In the loop that this site was built around, a histidine stood between a proline and a glycine, offering both a flat ring to lie against and polar nitrogens that could take part in hydrogen bonds. It belonged to the addiction module antidote protein of the HigA family from Pseudomonadota, the antitoxin half of a toxin-antitoxin pair. The binder was a nanobody, changed by one or two mutations at a time, each mutant being compared with the best design so far (the baseline). Structures and outcomes alike were in silico predictions, judged by a model's own rating of the interface; nothing was measured, and whether any of these designs binds is unknown.

Target sequence: MRKTSRSRTTTKSAGVRTPTHRISTHPGEILKEEFLDPHGLSINRAASLMRVTADRVSKITRRERSITADTAMRLSRLLGTTAEFWLNLQMAYDLSKARQEIYKKVEREVIPLAEDVA

Starting nanobody sequence: QVQLQESGGGLVQPGGSLRLSCAASGRTFSNHMMSWFRQAPGKEREFVATAGGNPGITFYADSVQGRFTVSRDNAKNTVYLQMNSLKPEDTAVYYCAIPVADSSGSLTTYWGQGTQVTVSS

Residues were numbered sequentially along each chain shown. The histidine was target His39. In the starting model, binder Ser35 (CDR1) hydrogen-bonded to it, the side chain of Thr50 (CDR2) hydrogen-bonded to its backbone, and Met33 (CDR1), Phe37 and Phe47 (framework) and Pro99 (CDR3) lay against it. Ile57 and Phe59 (CDR2) covered target Leu49, with Phe59 also reaching Leu41 and Arg45. In CDR3, Pro99 and Leu107 met target Phe35, Leu107 also met Glu34, Ala101 rested on Thr81 and Phe85, and the backbone of Ser103 hydrogen-bonded to Asn88.

The first mutant carried two CDR1 mutations, asparagine 31 to threonine and serine 35 to asparagine. Here is the call for the pair: predicted binding was far down, and the baseline stayed as it was. Asn31 had only grazed target Leu79 and Gly80, whereas Ser35 had hydrogen-bonded to His39. The model found no dependable placement for the mutant, so its new contacts could not be read. The extra bulk of asparagine beside His39 may have contributed, but the two mutations were not separated.

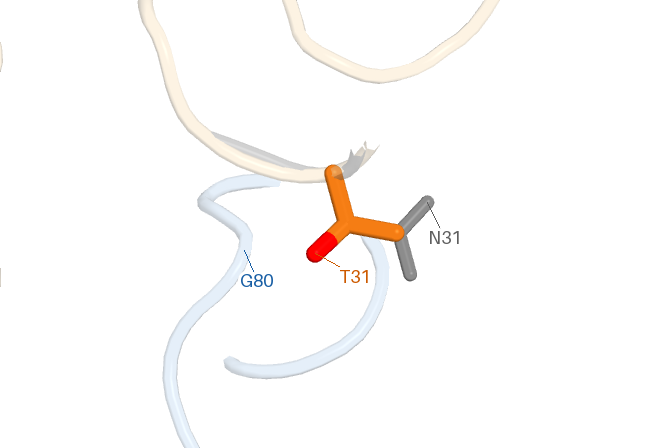
Binder asparagine 31 to threonine near target Gly80, with the variant laid onto the earlier design's pose, the old side chain in gray, the new one in orange and the target in blue. The close-ups each come from a single predicted structure, whose polar contacts are dashed; the description keeps to bonds found in a majority of the models.

The next mutant combined glycine 105 to alanine with leucine 107 to proline, both in CDR3. The pair was likely, relative to the baseline, strongly beneficial for binding the target, and it became the new baseline. Leu107 had lain against target Glu34 and Phe35; Pro107 lay against Phe85 instead, while residue 105 merely brushed Phe85 before and after. The whole pose shifted. Phe59 gained contact with Gly40, and Ala101 gained Phe35 along with a backbone-to-backbone hydrogen bond to Thr82. Proline's restricted backbone may have favored this loop shape, though the gain belonged to the pair.

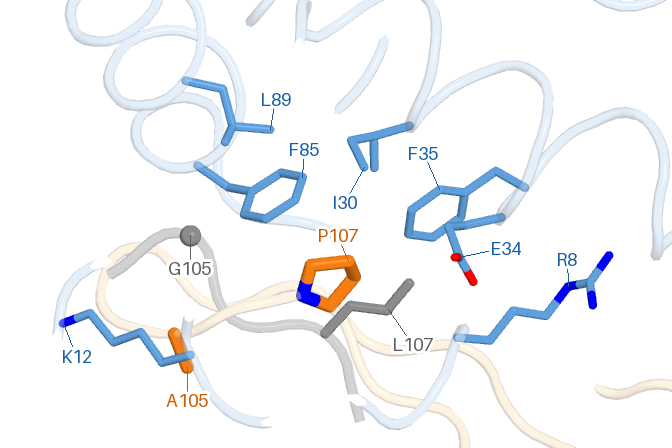
Binder leucine 107 to proline and glycine 105 to alanine, shown with target Glu34, Phe35 and Phe85 among the surrounding residues.

Proline 99 to lysine was then made together with alanine 105 to glycine, again in CDR3. Logged outcome: binder likely looser than the baseline, which was retained. Pro99 had rested on target Phe35 and His39. Lys99 kept Phe35 and added a salt bridge to Glu34 and a hydrogen bond to that residue's backbone, but contact with His39 was gone. Elsewhere, hydrogen bonds from the side chains of His32 and Thr50 to the backbones of Gly80 and His39 disappeared, as did the contact of Phe37 with His39. The new charge pairing probably did not repay those losses, though the glycine may have shared in the effect.

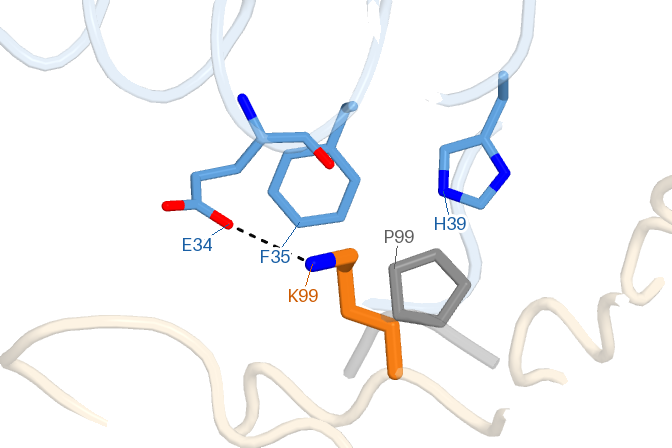
Binder proline 99 to lysine, with target Glu34, Phe35 and His39.

Threonine 50 to serine in CDR2 was paired with alanine 105 to asparagine in CDR3. Here is the call for this mutant: predicted binding was down, and the baseline stood. Thr50 had hydrogen-bonded through its side chain to the backbone of His39; Ser50 only skimmed that residue. Position 105 continued to brush Phe85, now with a polar side chain in place of a methyl group. The lost hydrogen bond was a plausible cause, but the pair left it unproven.

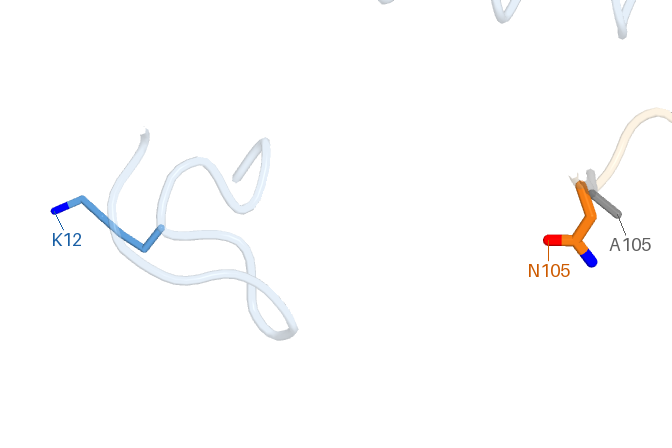
Binder alanine 105 to asparagine, drawn with target Lys12.

Proline 99 to phenylalanine was tested alone. It was likely, relative to the baseline, highly detrimental to binding the target, and it was not carried forward. The proline had sat against Phe35 and His39, but the model offered no trustworthy pose for the phenylalanine. The site is rich in aromatic residues, yet a much larger ring was probably too bulky for the space that proline had occupied.

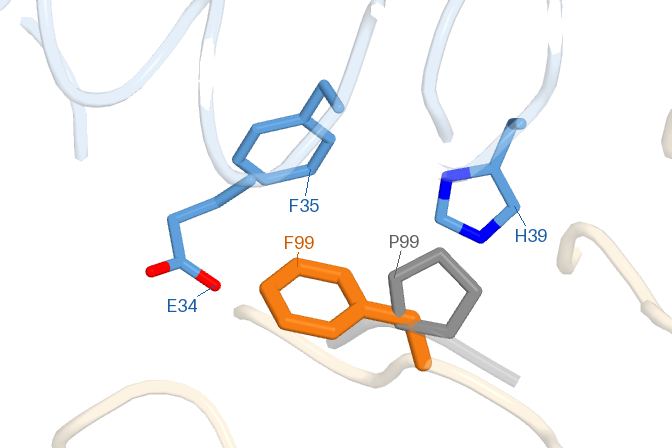
Binder proline 99 to phenylalanine, beside target Glu34, Phe35 and His39.

The following mutant joined proline 99 to lysine with serine 106 to tyrosine, both in CDR3. Logged outcome: binder likely looser than the baseline, which remained in place. Lys99 again paired with Glu34 and lost His39. Tyr106, replacing a serine that had just brushed Phe85, lay on target Arg2, Ile30 and Glu34 and hydrogen-bonded to Glu34. Phe59 gained His39, but the hydrogen bond from His32 to the Gly80 backbone went, as did Met33 on Phe35 and Phe37 on Pro38. New contacts around Glu34 therefore came with losses around the loops, a likely but unseparated explanation.

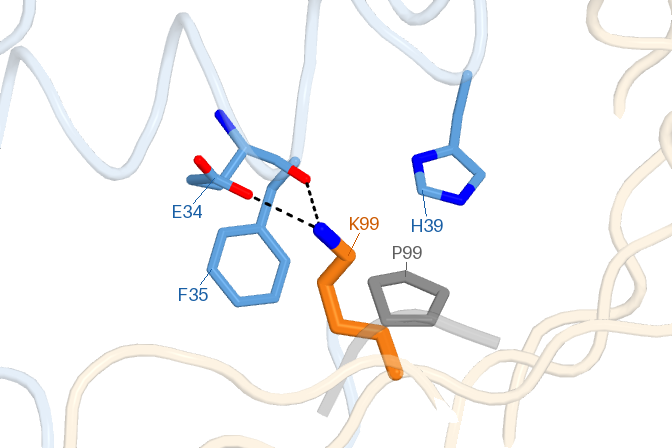
Binder proline 99 to lysine, seen with target Glu34, Phe35 and His39.

Serine 104 to glycine, in CDR3, removed a side chain altogether. Here is the call for this mutant: predicted binding was flat, and the baseline was kept. Ser104 had made no steady contact with the target, and Gly104 did no more than graze Asn88. With so little at stake at the interface, a neutral result was unsurprising.

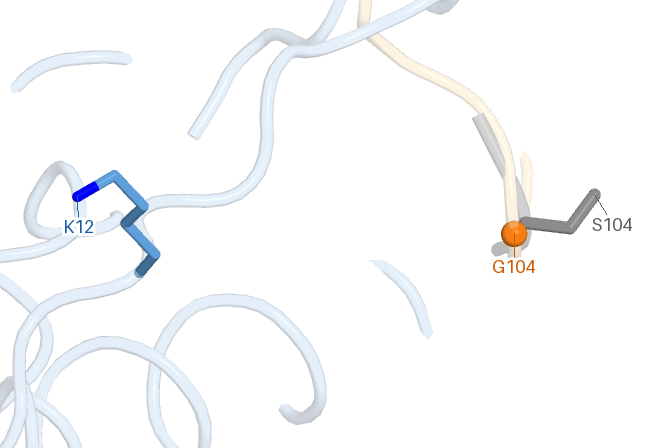
Binder serine 104 to glycine, with target Lys12 drawn.

Two neighboring CDR2 mutations came next, threonine 58 to alanine and phenylalanine 59 to leucine. The pair was likely, relative to the baseline, beneficial for binding the target, and it was carried forward as the new baseline. Position 58 had no steady target contact before or after. Phe59 had covered Gly40, Leu41 and Arg45, whereas Leu59 kept only Leu41. The contacts alone did not explain the improvement, since they had shrunk, and neither mutation could be credited by itself.

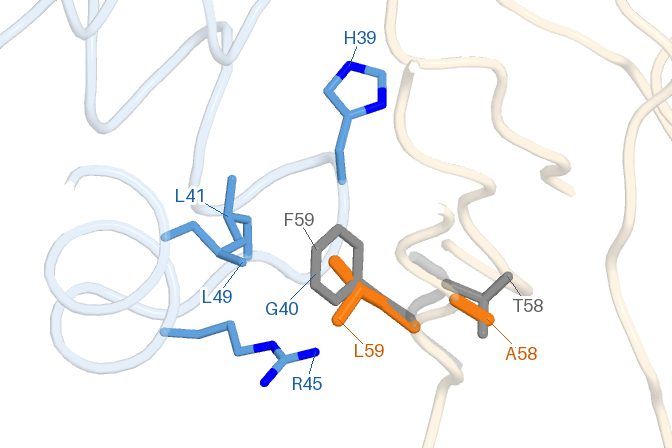
Binder phenylalanine 59 to leucine and threonine 58 to alanine, with target His39, Gly40, Leu41, Arg45 and Leu49.

In CDR3, proline 99 to alanine was combined with proline 107 to valine. Logged outcome: binder likely much looser than the baseline, which was left unchanged. Ala99 lost its steady hold on Phe35 and His39, while Val107 kept Phe85 and added Phe35. The pose shifted, and Ala105 gained Leu89. Lost elsewhere were the hydrogen bond from Thr50 to the His39 backbone and the contacts of Met33 and Ala101 with Phe35. Alanine's smaller surface at position 99 may have loosened the center of the site, but this mutant could not divide the blame.

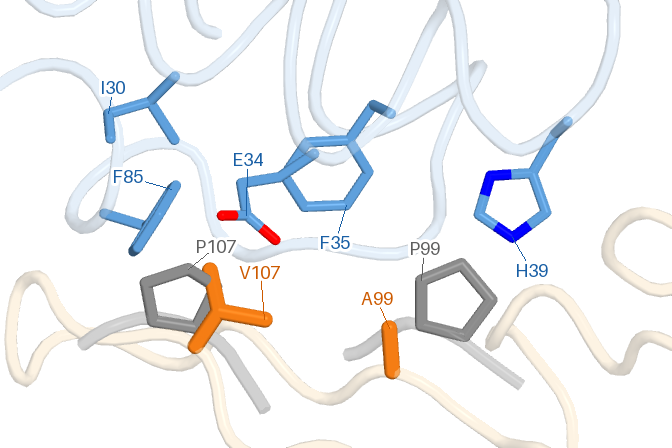
Binder proline 107 to valine and proline 99 to alanine, around target Ile30, Glu34, Phe35, His39 and Phe85.

Leucine 59 to phenylalanine, in CDR2, was made with proline 107 to glycine in CDR3. Here is the call for the pair: predicted binding was far down, and the baseline held. Leu59 had rested on Leu41 and Pro107 on Phe85; no reliable pose emerged for the mutant. Glycine has no side chain with which to cover Phe85 and makes a loop more flexible, which may have mattered, but the restored phenylalanine was changed at the same time.

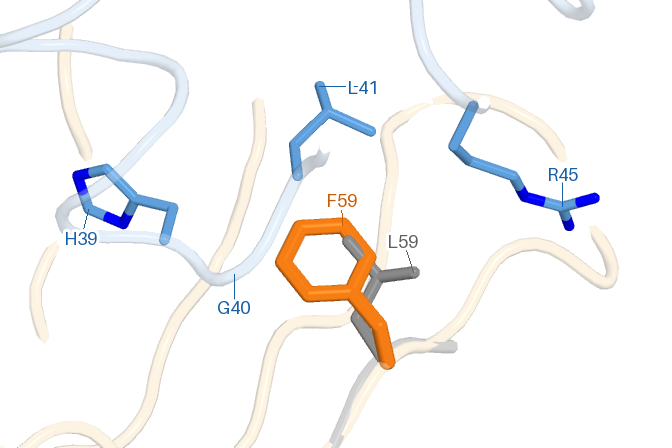
Binder leucine 59 to phenylalanine, laid onto the earlier design's pose near target His39, Gly40, Leu41 and Arg45.

Aspartate 102 to asparagine and serine 104 to tyrosine were introduced together in CDR3. The pair was likely, relative to the baseline, highly detrimental to binding the target, and it was set aside. Residue 102 grazed Thr82 and Phe85 in both forms, although the mutation removed its negative charge. Ser104 had brushed Phe85; Tyr104 found no steady partner. The backbone hydrogen bond between Ala101 and target Thr82 was lost, suggesting a disturbed loop, but which mutation was responsible stayed open.

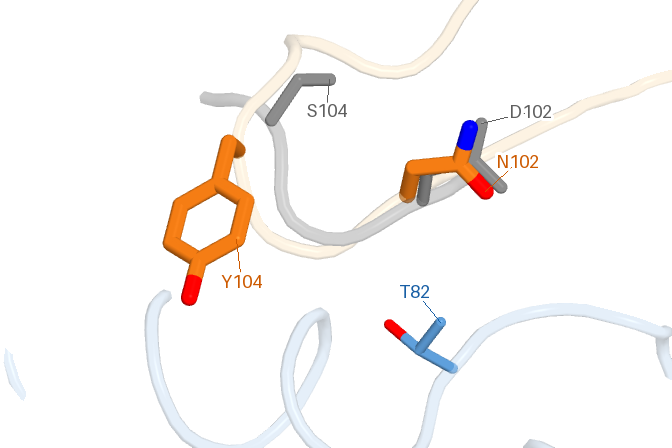
Binder aspartate 102 to asparagine and serine 104 to tyrosine, close to target Thr82.

Alanine 101 to leucine, also in CDR3, was tested alone. Logged outcome: binder likely much looser than the baseline, which was not replaced. Ala101 had nestled against Phe35, Thr81 and Phe85 and shared a backbone hydrogen bond with Thr82. For leucine the model gave no usable pose. Its larger side chain was probably too big for this closely contacted spot, even though its greasy character matched the surroundings.

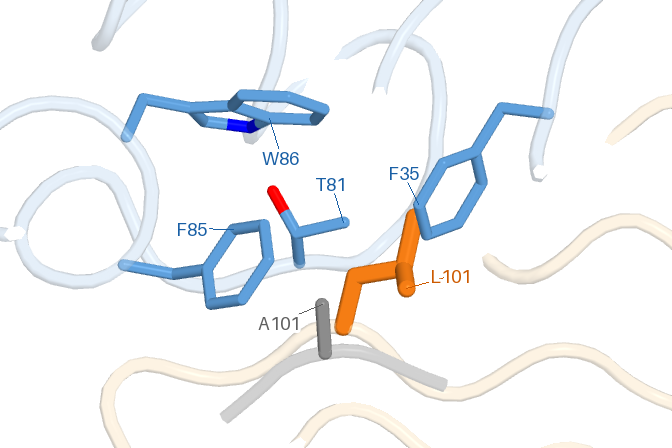
Binder alanine 101 to leucine, laid onto the earlier design's pose with target Phe35, Thr81, Phe85 and Trp86.

Glycine 52 to leucine placed a side chain in CDR2 where there had been none. Here is the call for this mutant: predicted binding was up, and it became the new baseline. Gly52 had made no steady target contact; Leu52 lightly touched Leu49. Pro107 also gained Ile30, while Met33 lost Phe35. Added nonpolar surface near Leu49 was a reasonable explanation, though the direct contact was slim.

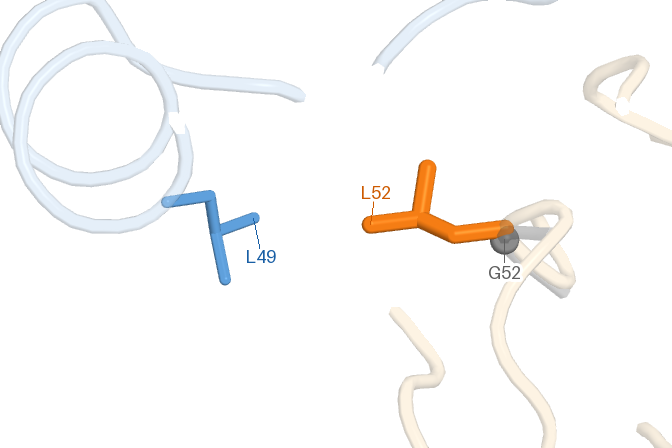
Binder glycine 52 to leucine, next to target Leu49.

Proline 99 to alanine was then tried alone on this baseline. It was likely, relative to the baseline, highly detrimental to binding the target, and the baseline was retained. Where Pro99 had sat firmly on Phe35 and His39, Ala99 only skimmed them. The pose shifted, Pro107 picked up Glu34 and Phe35, and His32 lost its contact with Gly80. The smaller side chain probably left the center of the site poorly covered, and here no second mutation clouded the result.

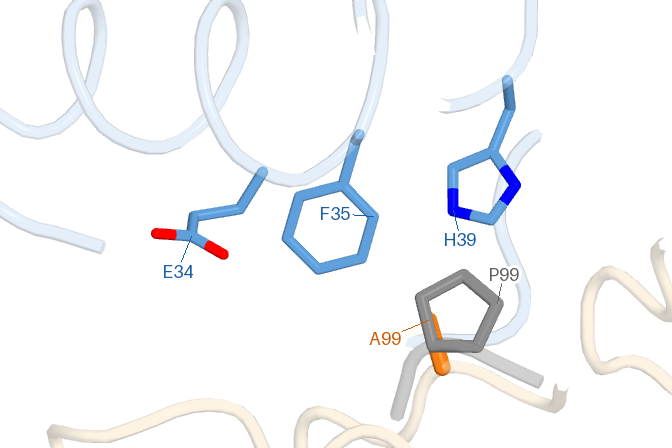
Binder proline 99 to alanine, with target Glu34, Phe35 and His39.

Serine 35 to tyrosine enlarged a CDR1 side chain. Logged outcome: binder likely much looser than the baseline, which stayed in force. Ser35 had hydrogen-bonded to His39, and the model could not place the tyrosine mutant with confidence. Tyrosine also has a hydroxyl group, so size, rather than a lack of polarity, was the likelier problem.

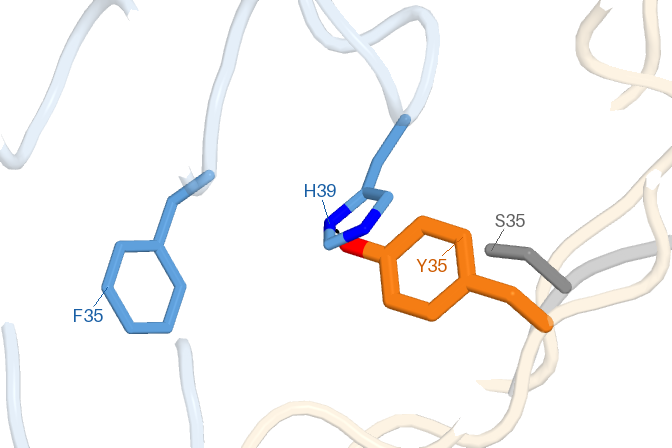
Binder serine 35 to tyrosine, facing target Phe35 and His39.

Histidine 32 to tyrosine in CDR1 was joined with alanine 101 to tyrosine in CDR3. Here is the call for the pair: predicted binding was far down, and the baseline was unchanged. His32 had lain against Gly80 and hydrogen-bonded to its backbone; Ala101 had held Phe35, Thr81, Phe85 and the backbone of Thr82. No credible pose was returned. Bulk at position 101 was a likely contributor, but the mutant did not isolate it from the loss of His32.

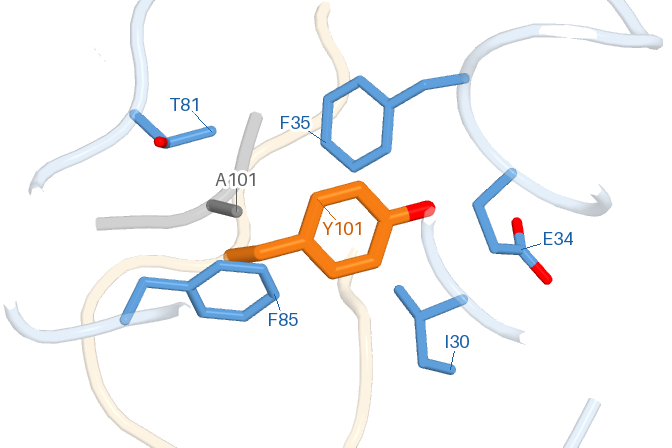
Binder alanine 101 to tyrosine, among target Ile30, Glu34, Phe35, Thr81 and Phe85.

Leucine 59 to phenylalanine was next combined with proline 107 to leucine, returning both positions to their starting residues. The pair was likely, relative to the baseline, detrimental to binding the target, and it was not adopted. Phe59 widened its reach from Leu41 to Arg45 and Leu49, and Leu107 traded Ile30 for Glu34 and Phe35 while keeping Phe85. Against this, Asn31 lost a backbone-to-backbone hydrogen bond with Gly80, His32 lost its contact with Gly80, and Ala101 lost Phe35. Broader side-chain contact probably came at the expense of the fit elsewhere.

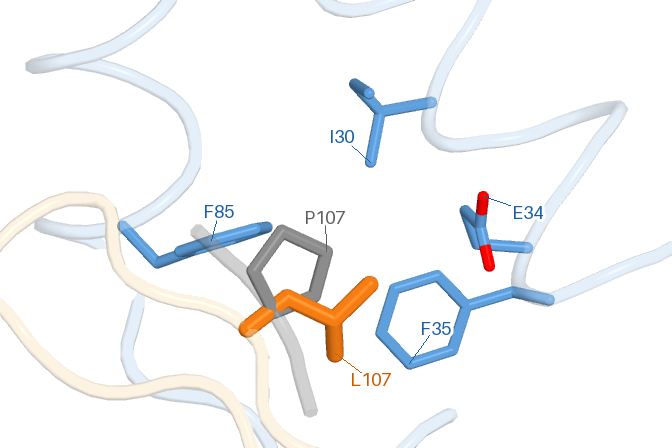
Binder proline 107 to leucine, with target Ile30, Glu34, Phe35 and Phe85.

Serine 35 to aspartate in CDR1 was paired with leucine 52 to isoleucine in CDR2. Logged outcome: binder likely much looser than the baseline, which was kept. Ser35 had hydrogen-bonded to His39 and Leu52 had brushed Leu49, but the mutant had no dependable pose. Aspartate brought both greater size and a negative charge to a closely contacted position, a plausible cause that the isoleucine prevented from being isolated.

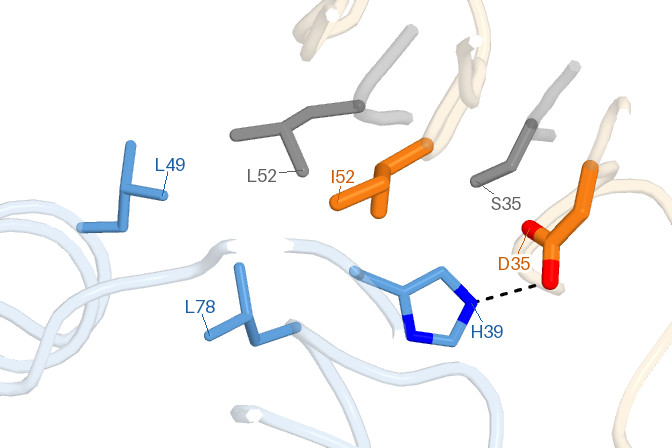
Binder serine 35 to aspartate and leucine 52 to isoleucine, with target His39, Leu49 and Leu78.

Proline 99 to arginine was tested alone in CDR3. Here is the call for this mutant: predicted binding was far down, and the baseline was not displaced. Arg99 formed a salt bridge with Glu34, hydrogen-bonded to its backbone and lay against Phe35, but no longer met His39. Phe47 gained Pro38, while Asn31 and His32 lost their hydrogen bonds to the Gly80 backbone and His32 its packing there. As with lysine, a long charged chain probably suited Glu34 but not the compact space beside His39.

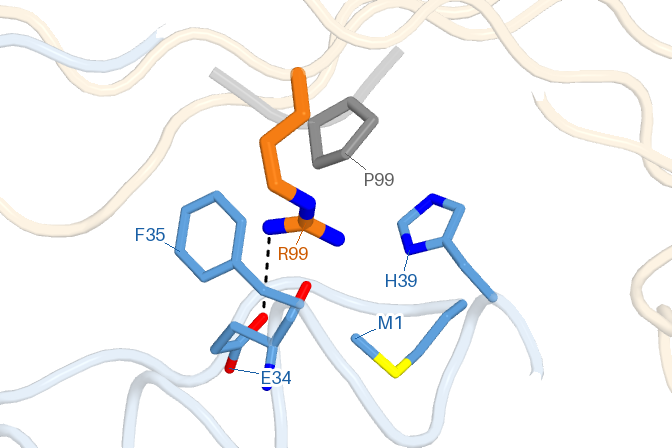
Binder proline 99 to arginine, with target Met1, Glu34, Phe35 and His39.

The overall best was therefore the glycine 52 to leucine mutant, which also carried alanine 58, leucine 59, alanine 105 and proline 107. It was predicted to bind far better than the starting design.

Final nanobody sequence: QVQLQESGGGLVQPGGSLRLSCAASGRTFSNHMMSWFRQAPGKEREFVATALGNPGIALYADSVQGRFTVSRDNAKNTVYLQMNSLKPEDTAVYYCAIPVADSSASPTTYWGQGTQVTVSS

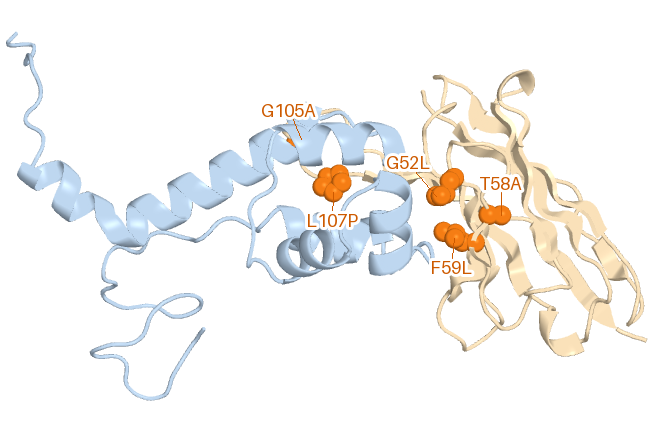
The whole final complex, with the target in pale blue, the binder in pale orange and the side chains that differ from the start as orange spheres.

Taken together, the predictions favored a binder that fitted closely around target His39 and Phe35. At position 99 they favored proline: alanine, phenylalanine and arginine each failed alone, and lysine fell short in both of its pairs, so a salt bridge to Glu34 was no substitute for compact contact with His39. Position 35 called for a small polar residue; tyrosine failed alone, and asparagine and aspartate failed in pairs. Position 101 called for alanine, since leucine failed alone and tyrosine failed in company. Threonine 50, with its hydrogen bond to the His39 backbone, seemed worth keeping, although serine was tested only alongside another change.

Around the edges, leucine at position 52 was favored near Leu49. Leucine 59 and proline 107 were also favored, with more doubt, because each arrived with a partner and every later replacement was paired too. The contacts of Asn31 and His32 with Gly80 looked worth preserving, though neither residue was tested alone. Position 104 tolerated glycine. What the predictions advised against was bulk at positions 35 and 101, long charged side chains at position 99, and judging a mutation by the contacts it adds without counting those it costs elsewhere.